# Reading mutations in a nanobody interface

The target is a phosphoglycerate mutase-like protein from Tremellomycetes.

Target sequence: MSHCPTDKRIFLVRHAQAEHNVFSDWSIHDPSLTPVGRRQAGRLQDETIGSLQGTAQLLVTSPLRRTMETTLIAFPELKRRLEAEGKKVVLLDIAQEVEDLPCDTPLHPREELASSMDGMFSDLDFTGLSPDYASKQGIFDPERAAERAELVRKWLRERPEQEIVLVAHGDILRYIVDGHHSSRRWRNAEVCEFAFQAGFEDPEARLVERRSTHDKKPAVIQTPTPPTSEGSKSPGPMFAMSP

Starting nanobody, numbered sequentially along the chain: EVQLLESGGGEVQPGGSLRLSCAASGFTVSNAQMSWYRQAPGKQREWVSTILTSGGTNYAESVKGRFTISRDNAKNTLYLQMSSLRAEDTAVYYCAAIISVPSKSPTFGFRKKMYWGQGTLVTVKP

Backbone model:
């Protein structure tokens, strides 16, 4: 490979508003987008149609419903262009949210996912899902989130594509970017651009923010701060959000 | 130690009523999201109802208008008032709580953890 990781463009995206975000109801199993969330994802489509949708070379999503729905609504031109090149949207099981709460646990076993929701997800690439991706055990244990996030960074670094979009979740994105559960806020449907800090010699595959696309606010629907991410209700974990 | 102890299950005729209780210890119910789940024989556990720390309530569609979730903060107890019971309501009912606990990882600080009671059987006679 002649391309250096520091030249890659990694676009990290938090999913649009989902059912558990509205009142911080973590008991909702694998929630779907709200109507507000669908509008946020639609505005993300409008904001990116003239930029990353034309240039990105891989589209990756967590296998939770809210991230898959956000991906399909926000990035249809990117998806269509990649499919014309023989590339499907990639499901990355290690990109799923951190906690083992109902809202952060996949609803469907792997073998049922393609037929779920009337086949909405049937044309995605399922080959990257482990059979136990919904278990919240092993590498999916919440206490191993920093380790799992490092695997995500390494997976992205080893891809041949120079420009990648990953749709994921507020807490796992904190770990991916900062290596721990930082106070960094991720708004619904927020996109930020990153690059690798160093080449393949960096054993942690650390990321550095290159330049924010300016959309530090949720697209057009200004939800007041969620209490932090959906998985959090504290200053670190409690205050940042998500009672 | 966090503990949840359900009670109030039993046999009831169709159209009847029961009130389930869940006595909590080791945390304060008003500081947690408290929920009821149920598991019918041969089926997966399903969500029934949640009361949020704010006091807001949510219900599964199958029980709306028939079940009421509530809490008594002085007794540290969660309730599920069930009325207009049907044969399909037969299940083991579980109390659950989502609370913040210290993480094992020093860099994580706190995380949310879900705790379950042992369950109480409700049988609605055919």
């Amino acid at each position: 490979m002649s391309h250096c990781p520091t030249d890659k463009r990694i676009f990290l995206v938090r999913h649009a508003q989902a059912e558990h975000n509205v009142f911080s109801d973590w008991s909702i199993h694998d929630p779907s987008l709200t109507p507000v969330g669908r509008r946020q994802a639609g505005r993300l489509q409008d904001e990116t149609i003239g930029s990353l949708q034309g240039t990105a070379q891989l589209l990756v999503t967590s296998p939770l419903r809210r991230t898959m729905e956000t991906t399909l609504i926000a990035f249809p031109e990117l998806k269509r262009r990649l499919e014309a090149e023989g590339k499907k949207v990639v499901l990355l099981d290690i990109a799923q949210e951190v906690e083992d709460l109902p809202c952060d646990t996949p609803l469907h076993p792997r073998e049922e996912l393609a037929s779920s929701m009337d086949g909405m997800f049937s044309d995605l690439d399922f080959t990257g899902l482990s059979p136990d991706y919904a278990s919240k055990q092993g590498i999916f244990d919440p206490e191993r989130a920093a380790e799992r996030a490092e695997l995500v960074r390494k997976w992205l670094r080893e891809r041949p594509e120079q420009e990648i979009v990953l749709v994921a979740h507020g807490d796992i994105l904190r770990y991916i970017v900062d290596g721990h559960h930082s106070s960094r806020r991720w708004r619904n449907a927020e996109v930020c651009e990153f690059a690798f800090q160093a080449g393949f010699e960096d054993p942690e595959a650390r990321l550095v923010e290159r330049r924010s696309t300016h959309d530090k606010k949720p697209a057009v629907i200004q939800t007041p701060t969620p209490p932090t991410s959906e998985g959090s209700k504290s200053p670190g974990p409690m205050f940042a959000m998500s009672p | 130690e966090v503990q949840l102890l359900e009670s109030g299950g039993g046999e009831v005729q169709p159209g009847g009523s029961l009130r389930l209780s869940c006595a909590a210890s080791g945390f304060t119910v008003s500081n947690a999201q408290m929920s009821w789940y149920r598991q019918a024989p041969g089926k997966q556990r399903e969500w029934v109802s949640t009361i949020l720390t704010s006091g807001g309530t949510n219900y599964a569609e199958s029980v709306k208008g028939r079940f009421t979730i509530s809490r008594d903060n002085a007794k540290n107890t969660l309730y599920l008032q069930m009325s207009s019971l049907r044969a399909e309501d037969t299940a083991v009912y579980y109390c659950a709580a989502i609370i913040s606990v210290p993480s094992k990882s020093p860099t994580f600080g706190f995380r949310k953890k879900m705790y379950w009671g042992q369950g109480t059987l409700v049988t609605v006679k055919p």

All structures and binding effects here are computed predictions, and experiments might show something different.

## T53R/I98F

What happens with an arginine in the binder's CDR2 and a phenylalanine in its CDR3?

Prediction: T53R/I98F ranks higher than the starting design and becomes the current lead. Binder Ile98 rests against target Trp26 and Leu101, and Phe98 keeps both while reaching Ser27 and Pro102. Position 53 has no stable contact before or after. The larger ring plausibly fills this mostly hydrophobic patch better, although neither mutation is tested alone.

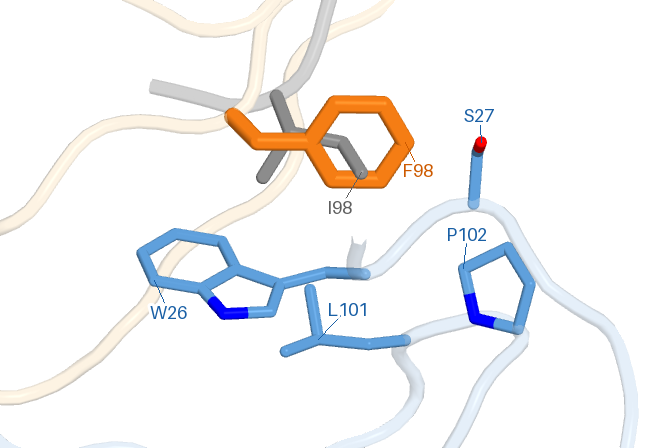
I98F beside target Trp26, Ser27, Leu101 and Pro102, with the old side chain gray, the new one orange and target residues blue. Throughout, dashed lines are the polar contacts of just the one model drawn; the description keeps to bonds found in a majority of the models.

## S54N/S100R

How does the binder fare when two serines give way to larger polar residues?

Prediction: S54N/S100R improves predicted binding, and both mutations are carried forward. Binder Ser100 only grazes target Trp26 and Ala240, whereas Arg100 lies against Trp26. Position 54 gains a faint contact with target Phe23. Arginine's long chain and flat charged tip suit an aromatic face, which may contribute to the pair's gain.

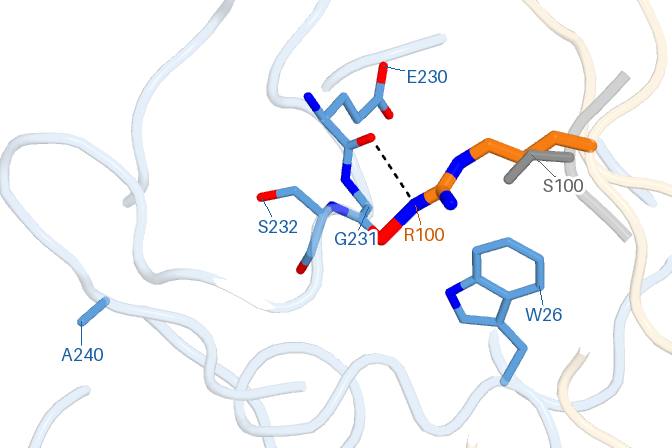
S100R with target Trp26, Glu230 and Ala240.

## F108M/R111H

Can methionine and histidine stand in for a phenylalanine and an arginine in CDR3?

Prediction: F108M/R111H ranks lower than the current lead. Binder Arg111 forms salt bridges with target Glu99 and Glu143, and the shorter, mostly neutral histidine makes neither. Binder Phe108 sits against target Ser182 and Ser183 while its backbone hydrogen-bonds to His181, a residue Met108 merely brushes. Lost charge pairing is a likely cost, though both sites give up contacts.

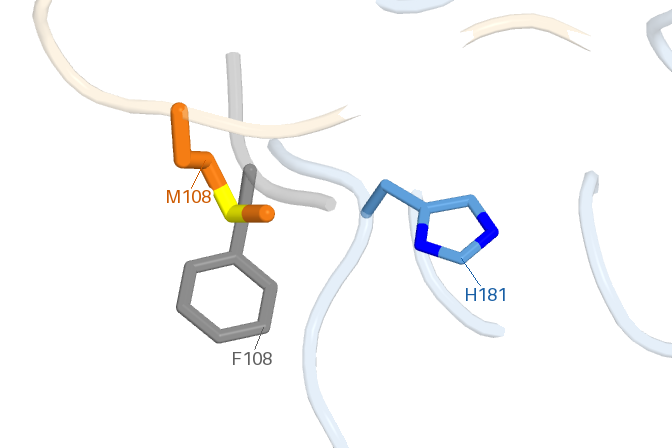
F108M near target His181, with the old binder laid onto the new pose.

## L52G/F110L

What follows from trimming one hydrophobic side chain in CDR2 and another in CDR3?

Prediction: L52G/F110L is expected to be a much weaker binder than the lead. Binder Leu52 leans on target Phe23 and Asp25, and glycine has no side chain to do so. Position 110 just skims target His181 either way. The contacts point toward lost packing at 52, perhaps with a looser loop, without isolating that mutation.

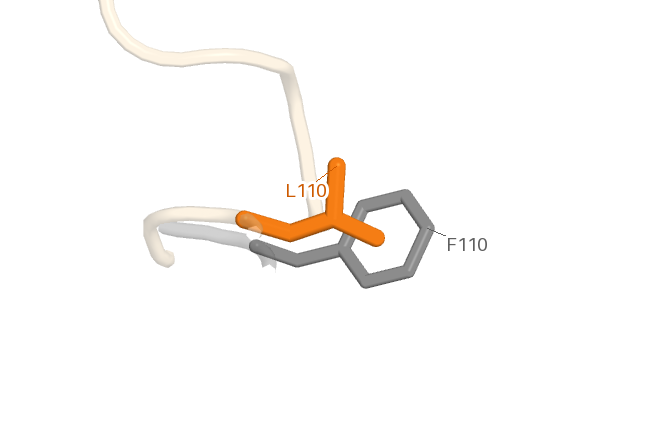
F110L, with no target residue close enough to be drawn.

## T50H/F110M

Suppose binder position 50 takes a histidine and 110 a methionine: which way does the ranking move?

Prediction: T50H/F110M ranks far lower. Binder Thr50 hydrogen-bonds to target Ser27, while His50 instead lies against target Phe23 and bonds to its backbone. The binder shifts, and its Thr107 and Phe108 lose contacts with target His181. The bulkier ring may find its new partner at the expense of the overall fit.

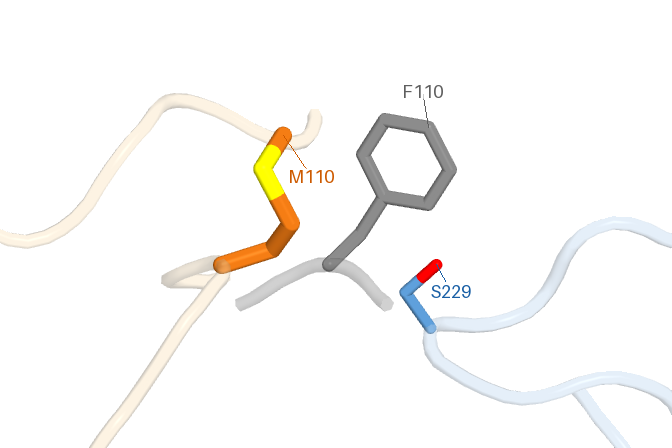
F110M with target Ser229.

## P106S/T107Q

What if neighboring CDR3 residues become serine and glutamine?

Prediction: With P106S/T107Q, predicted binding is reduced. Binder Pro106 lightly touches target His180, and Thr107 rests on His181. In the mutant, Ser106 takes over the His181 contact, Gln107 has no lasting partner, and binder Phe108 loses a backbone hydrogen bond to His181. Proline and threonine both restrict the backbone, so replacing them may unsettle the loop.

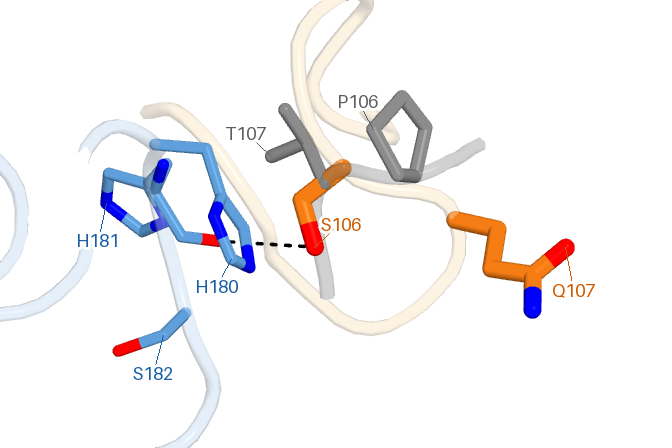
P106S/T107Q near target His180, His181 and Ser182, with the old binder laid onto the new pose.

## P106T/K112R

Does it matter if binder Pro106 becomes threonine while one positive residue replaces another at 112?

Prediction: P106T/K112R is predicted to destabilize the complex markedly. Like Lys112, binder Arg112 lies against target Trp26 and Leu101, but its salt bridge moves from Glu230 to Asp171. Binder Thr106 meets target His181, and nearby hydrogen bonds rearrange. With contacts both gained and lost, the size of the drop has no clear explanation.

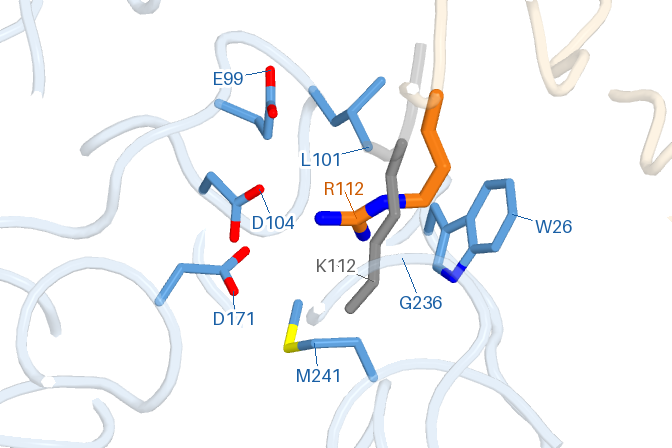
K112R among target Trp26, Glu99, Leu101 and Asp171.

## R111F/K112V

How do two hydrophobic residues compare with two positive charges in CDR3?

Prediction: R111F/K112V greatly reduces predicted binding. Binder Phe111 settles against target His181 but cannot replace the salt bridges to Glu99 and Glu143. Binder Val112 still touches target Trp26 and Leu101, without the bridge to Glu230. Packing alone seems a poor substitute for charge beside these acidic residues.

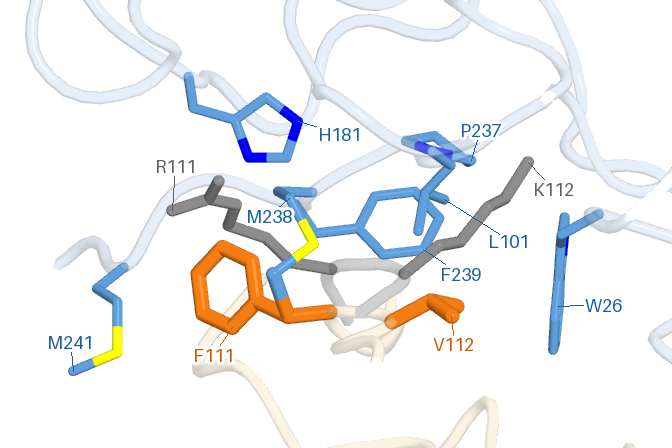
R111F/K112V with target Trp26, Leu101 and His181.

## F108L/K112D

What does reversing the charge at binder position 112 do, alongside a leucine at 108?

Prediction: F108L/K112D is predicted to diminish binding. Binder Asp112 keeps target Trp26 but loses Leu101 and the Glu230 salt bridge, as might be expected of a short, negative side chain. Leu108 retains none of the phenylalanine's contacts, and binder Arg100 comes away from Trp26. Either mutation could contribute.

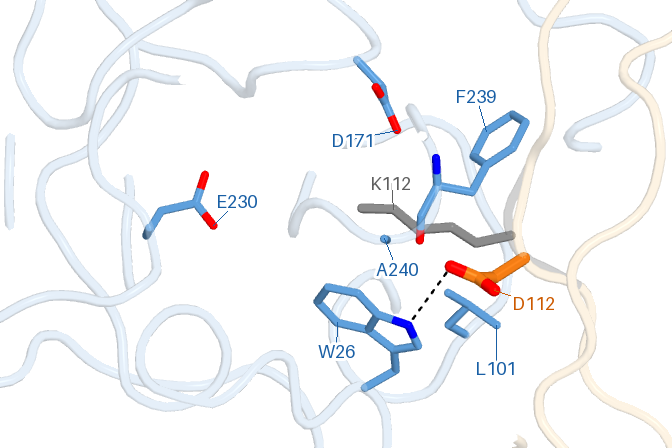
K112D with target Trp26, Leu101, Asp171 and Glu230.

## R53Y/F108H

Where does a mutant with tyrosine at 53 and histidine at 108 land?

Prediction: R53Y/F108H ranks about level with the lead and is not adopted. Neither residue at 53 holds onto the target. Binder His108 moves to target His180, giving up the contacts with His181, Ser182 and Ser183, while binder Gly109 and Arg111 pick up His181. These new contacts may offset the lost ones.

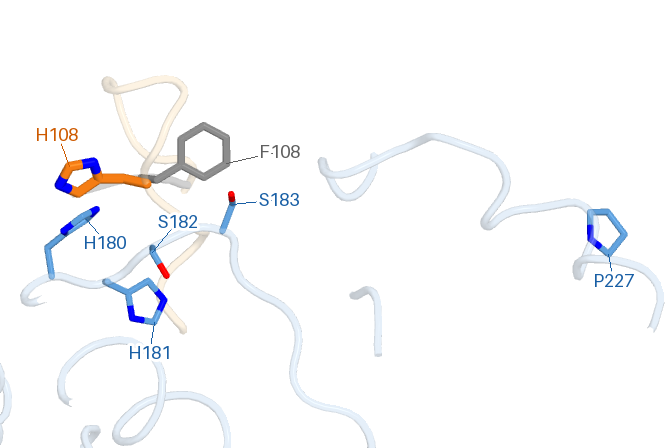
F108H beside target His180, His181, Ser182 and Ser183.

## Q33M/F108T

What comes of a methionine in CDR1 together with a threonine at 108?

Prediction: Q33M/F108T leaves predicted binding essentially unchanged, so the lead stays. Binder Gln33 hydrogen-bonds to target Asp25 and the Trp26 backbone, whereas Met33 lies along Asp25, Trp26 and Ser27, perhaps compensating through packing. Thr108 only skims target His181 through Ser183, suggesting that a ring at 108 is not essential.

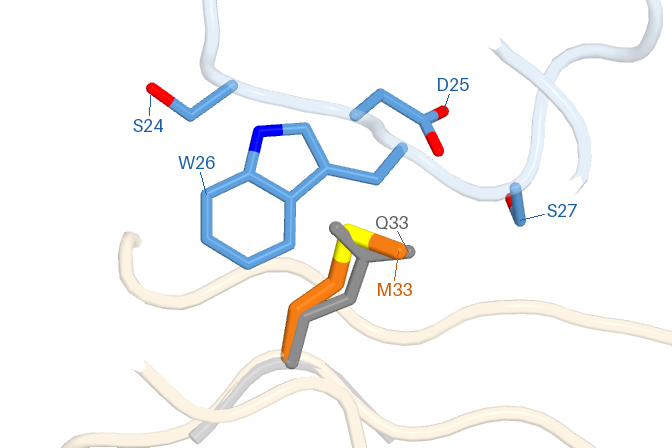
Q33M beside target Ser24, Asp25, Trp26 and Ser27.

## Q33H/R111Y

And if binder positions 33 and 111 both take rings?

Prediction: Q33H/R111Y ranks far lower than the lead. The mutant cannot be placed reliably on the target, so its contacts are unknown. Tyrosine lacks the charge that pairs binder Arg111 with target Glu99 and Glu143, which fits the other losses at 111, but His33 may also play a part.

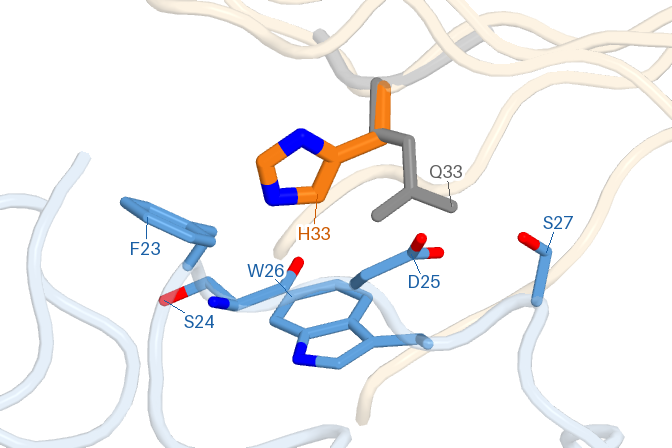
Q33H near target Phe23 through Ser27, with the mutant laid onto the earlier design's pose.

## F98Y/F108L

What is the effect of adding a hydroxyl to the binder's ring at 98, with leucine at 108?

Prediction: F98Y/F108L is expected to be a weaker binder. Binder Tyr98 keeps target Trp26, Ser27 and Pro102 but loses Leu101, and Leu108 has only a glancing contact with target His181. The hydroxyl may suit the hydrophobic patch poorly. However, both mutants carrying Leu108 rank lower, so the cause remains open.

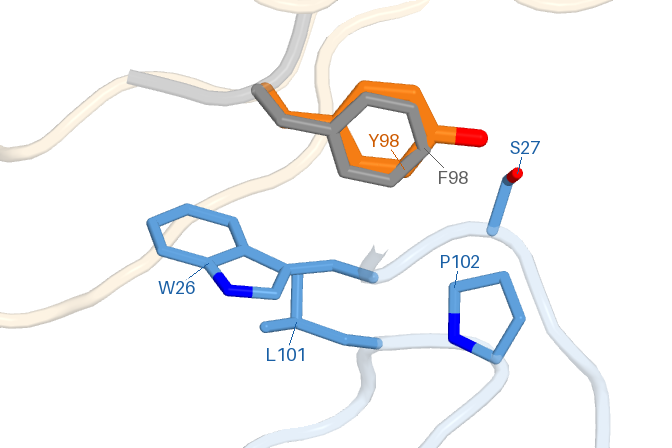
F98Y with target Trp26, Ser27, Leu101 and Pro102.

## S105G/G109S

What happens when a serine and a glycine trade places in CDR3?

Prediction: S105G/G109S is predicted to boost binding and becomes the current lead. Neither position has a stable target contact beforehand. Binder Ser109 now hydrogen-bonds to both the backbone and side chain of target His181, while Gly105 stays free. Binder Ser103 also meets His181, Thr107 leaves it to bond with target His180, and Phe108 loses a backbone bond to it. The new hydroxyl may anchor a loop that glycine allows to resettle.

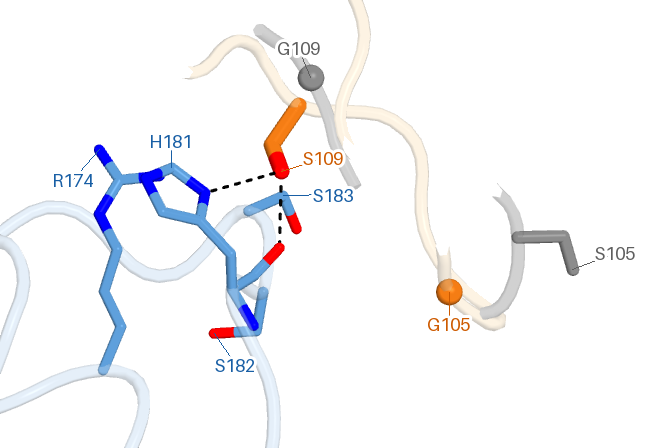
S105G/G109S with target Arg174, His181, Ser182 and Ser183.

## F108S/M114Y

How does this lead respond to losing a ring at 108 and gaining one at 114?

Prediction: For F108S/M114Y, predicted binding is sharply reduced. Binder Met114 rests on target Pro102, and Tyr114 adds Asp100 and Leu101, including a hydrogen bond to the Asp100 backbone. Position 108 grazes target Ser183 either way, while binder Thr107 loses its bond to target His180. The bulky tyrosine might displace the loop, but the contacts do not readily explain so large a loss.

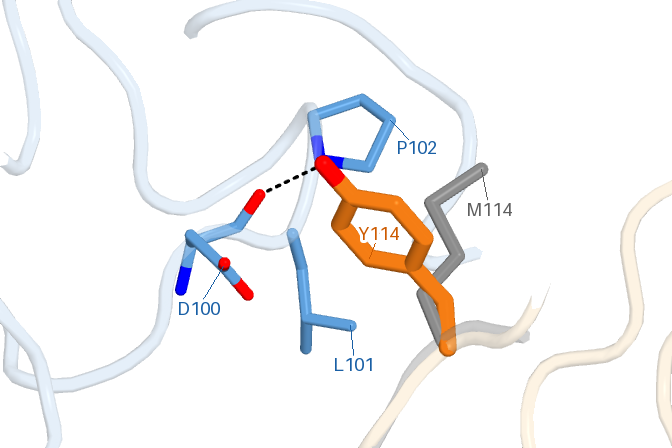
M114Y beside target Asp100, Leu101 and Pro102.

## T53R/S54N/I98F/S100R/S105G/G109S

The best design overall carries these six mutations. It ranks far higher than the start, and its interface is modelled with confidence.

Final sequence: EVQLLESGGGEVQPGGSLRLSCAASGFTVSNAQMSWYRQAPGKQREWVSTILRNGGTNYAESVKGRFTISRDNAKNTLYLQMSSLRAEDTAVYYCAAFIRVPSKGPTFSFRKKMYWGQGTLVTVKP

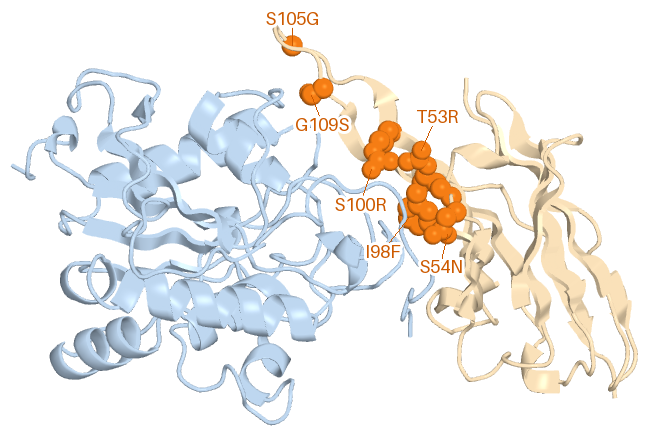
The whole final complex, with the target pale blue, the binder pale orange and side chains that differ from the start as orange spheres.

## What does this target want from a binder?

The predictions favor covering target Trp26, Leu101 and Pro102 with binder Phe98, supported by the long side chains of Arg100, Lys112 and Met114. They also favor positive charge in CDR3: in the final model, binder Arg111 and Lys113 pair with target Glu99 and Glu143, and Lys112 with target Asp171.

Along target Asp25 to Ser27, the favored binder offers a small hydrogen-bonding Thr50, a hydrophobic Leu52 and Gln33, where methionine may also serve. At target His180 and His181, it offers the small hydroxyl residues Thr107 and Ser109, with Pro106 retained.

Mutants that remove the binder's charge at 111, replace Lys112 or Pro106, strip Leu52, or put rings at 50 or 114 all rank lower, as do those with Tyr98 or a replacement for Phe110. The predictions favor avoiding these changes, though each comes paired with another mutation, so its individual cost is an inference.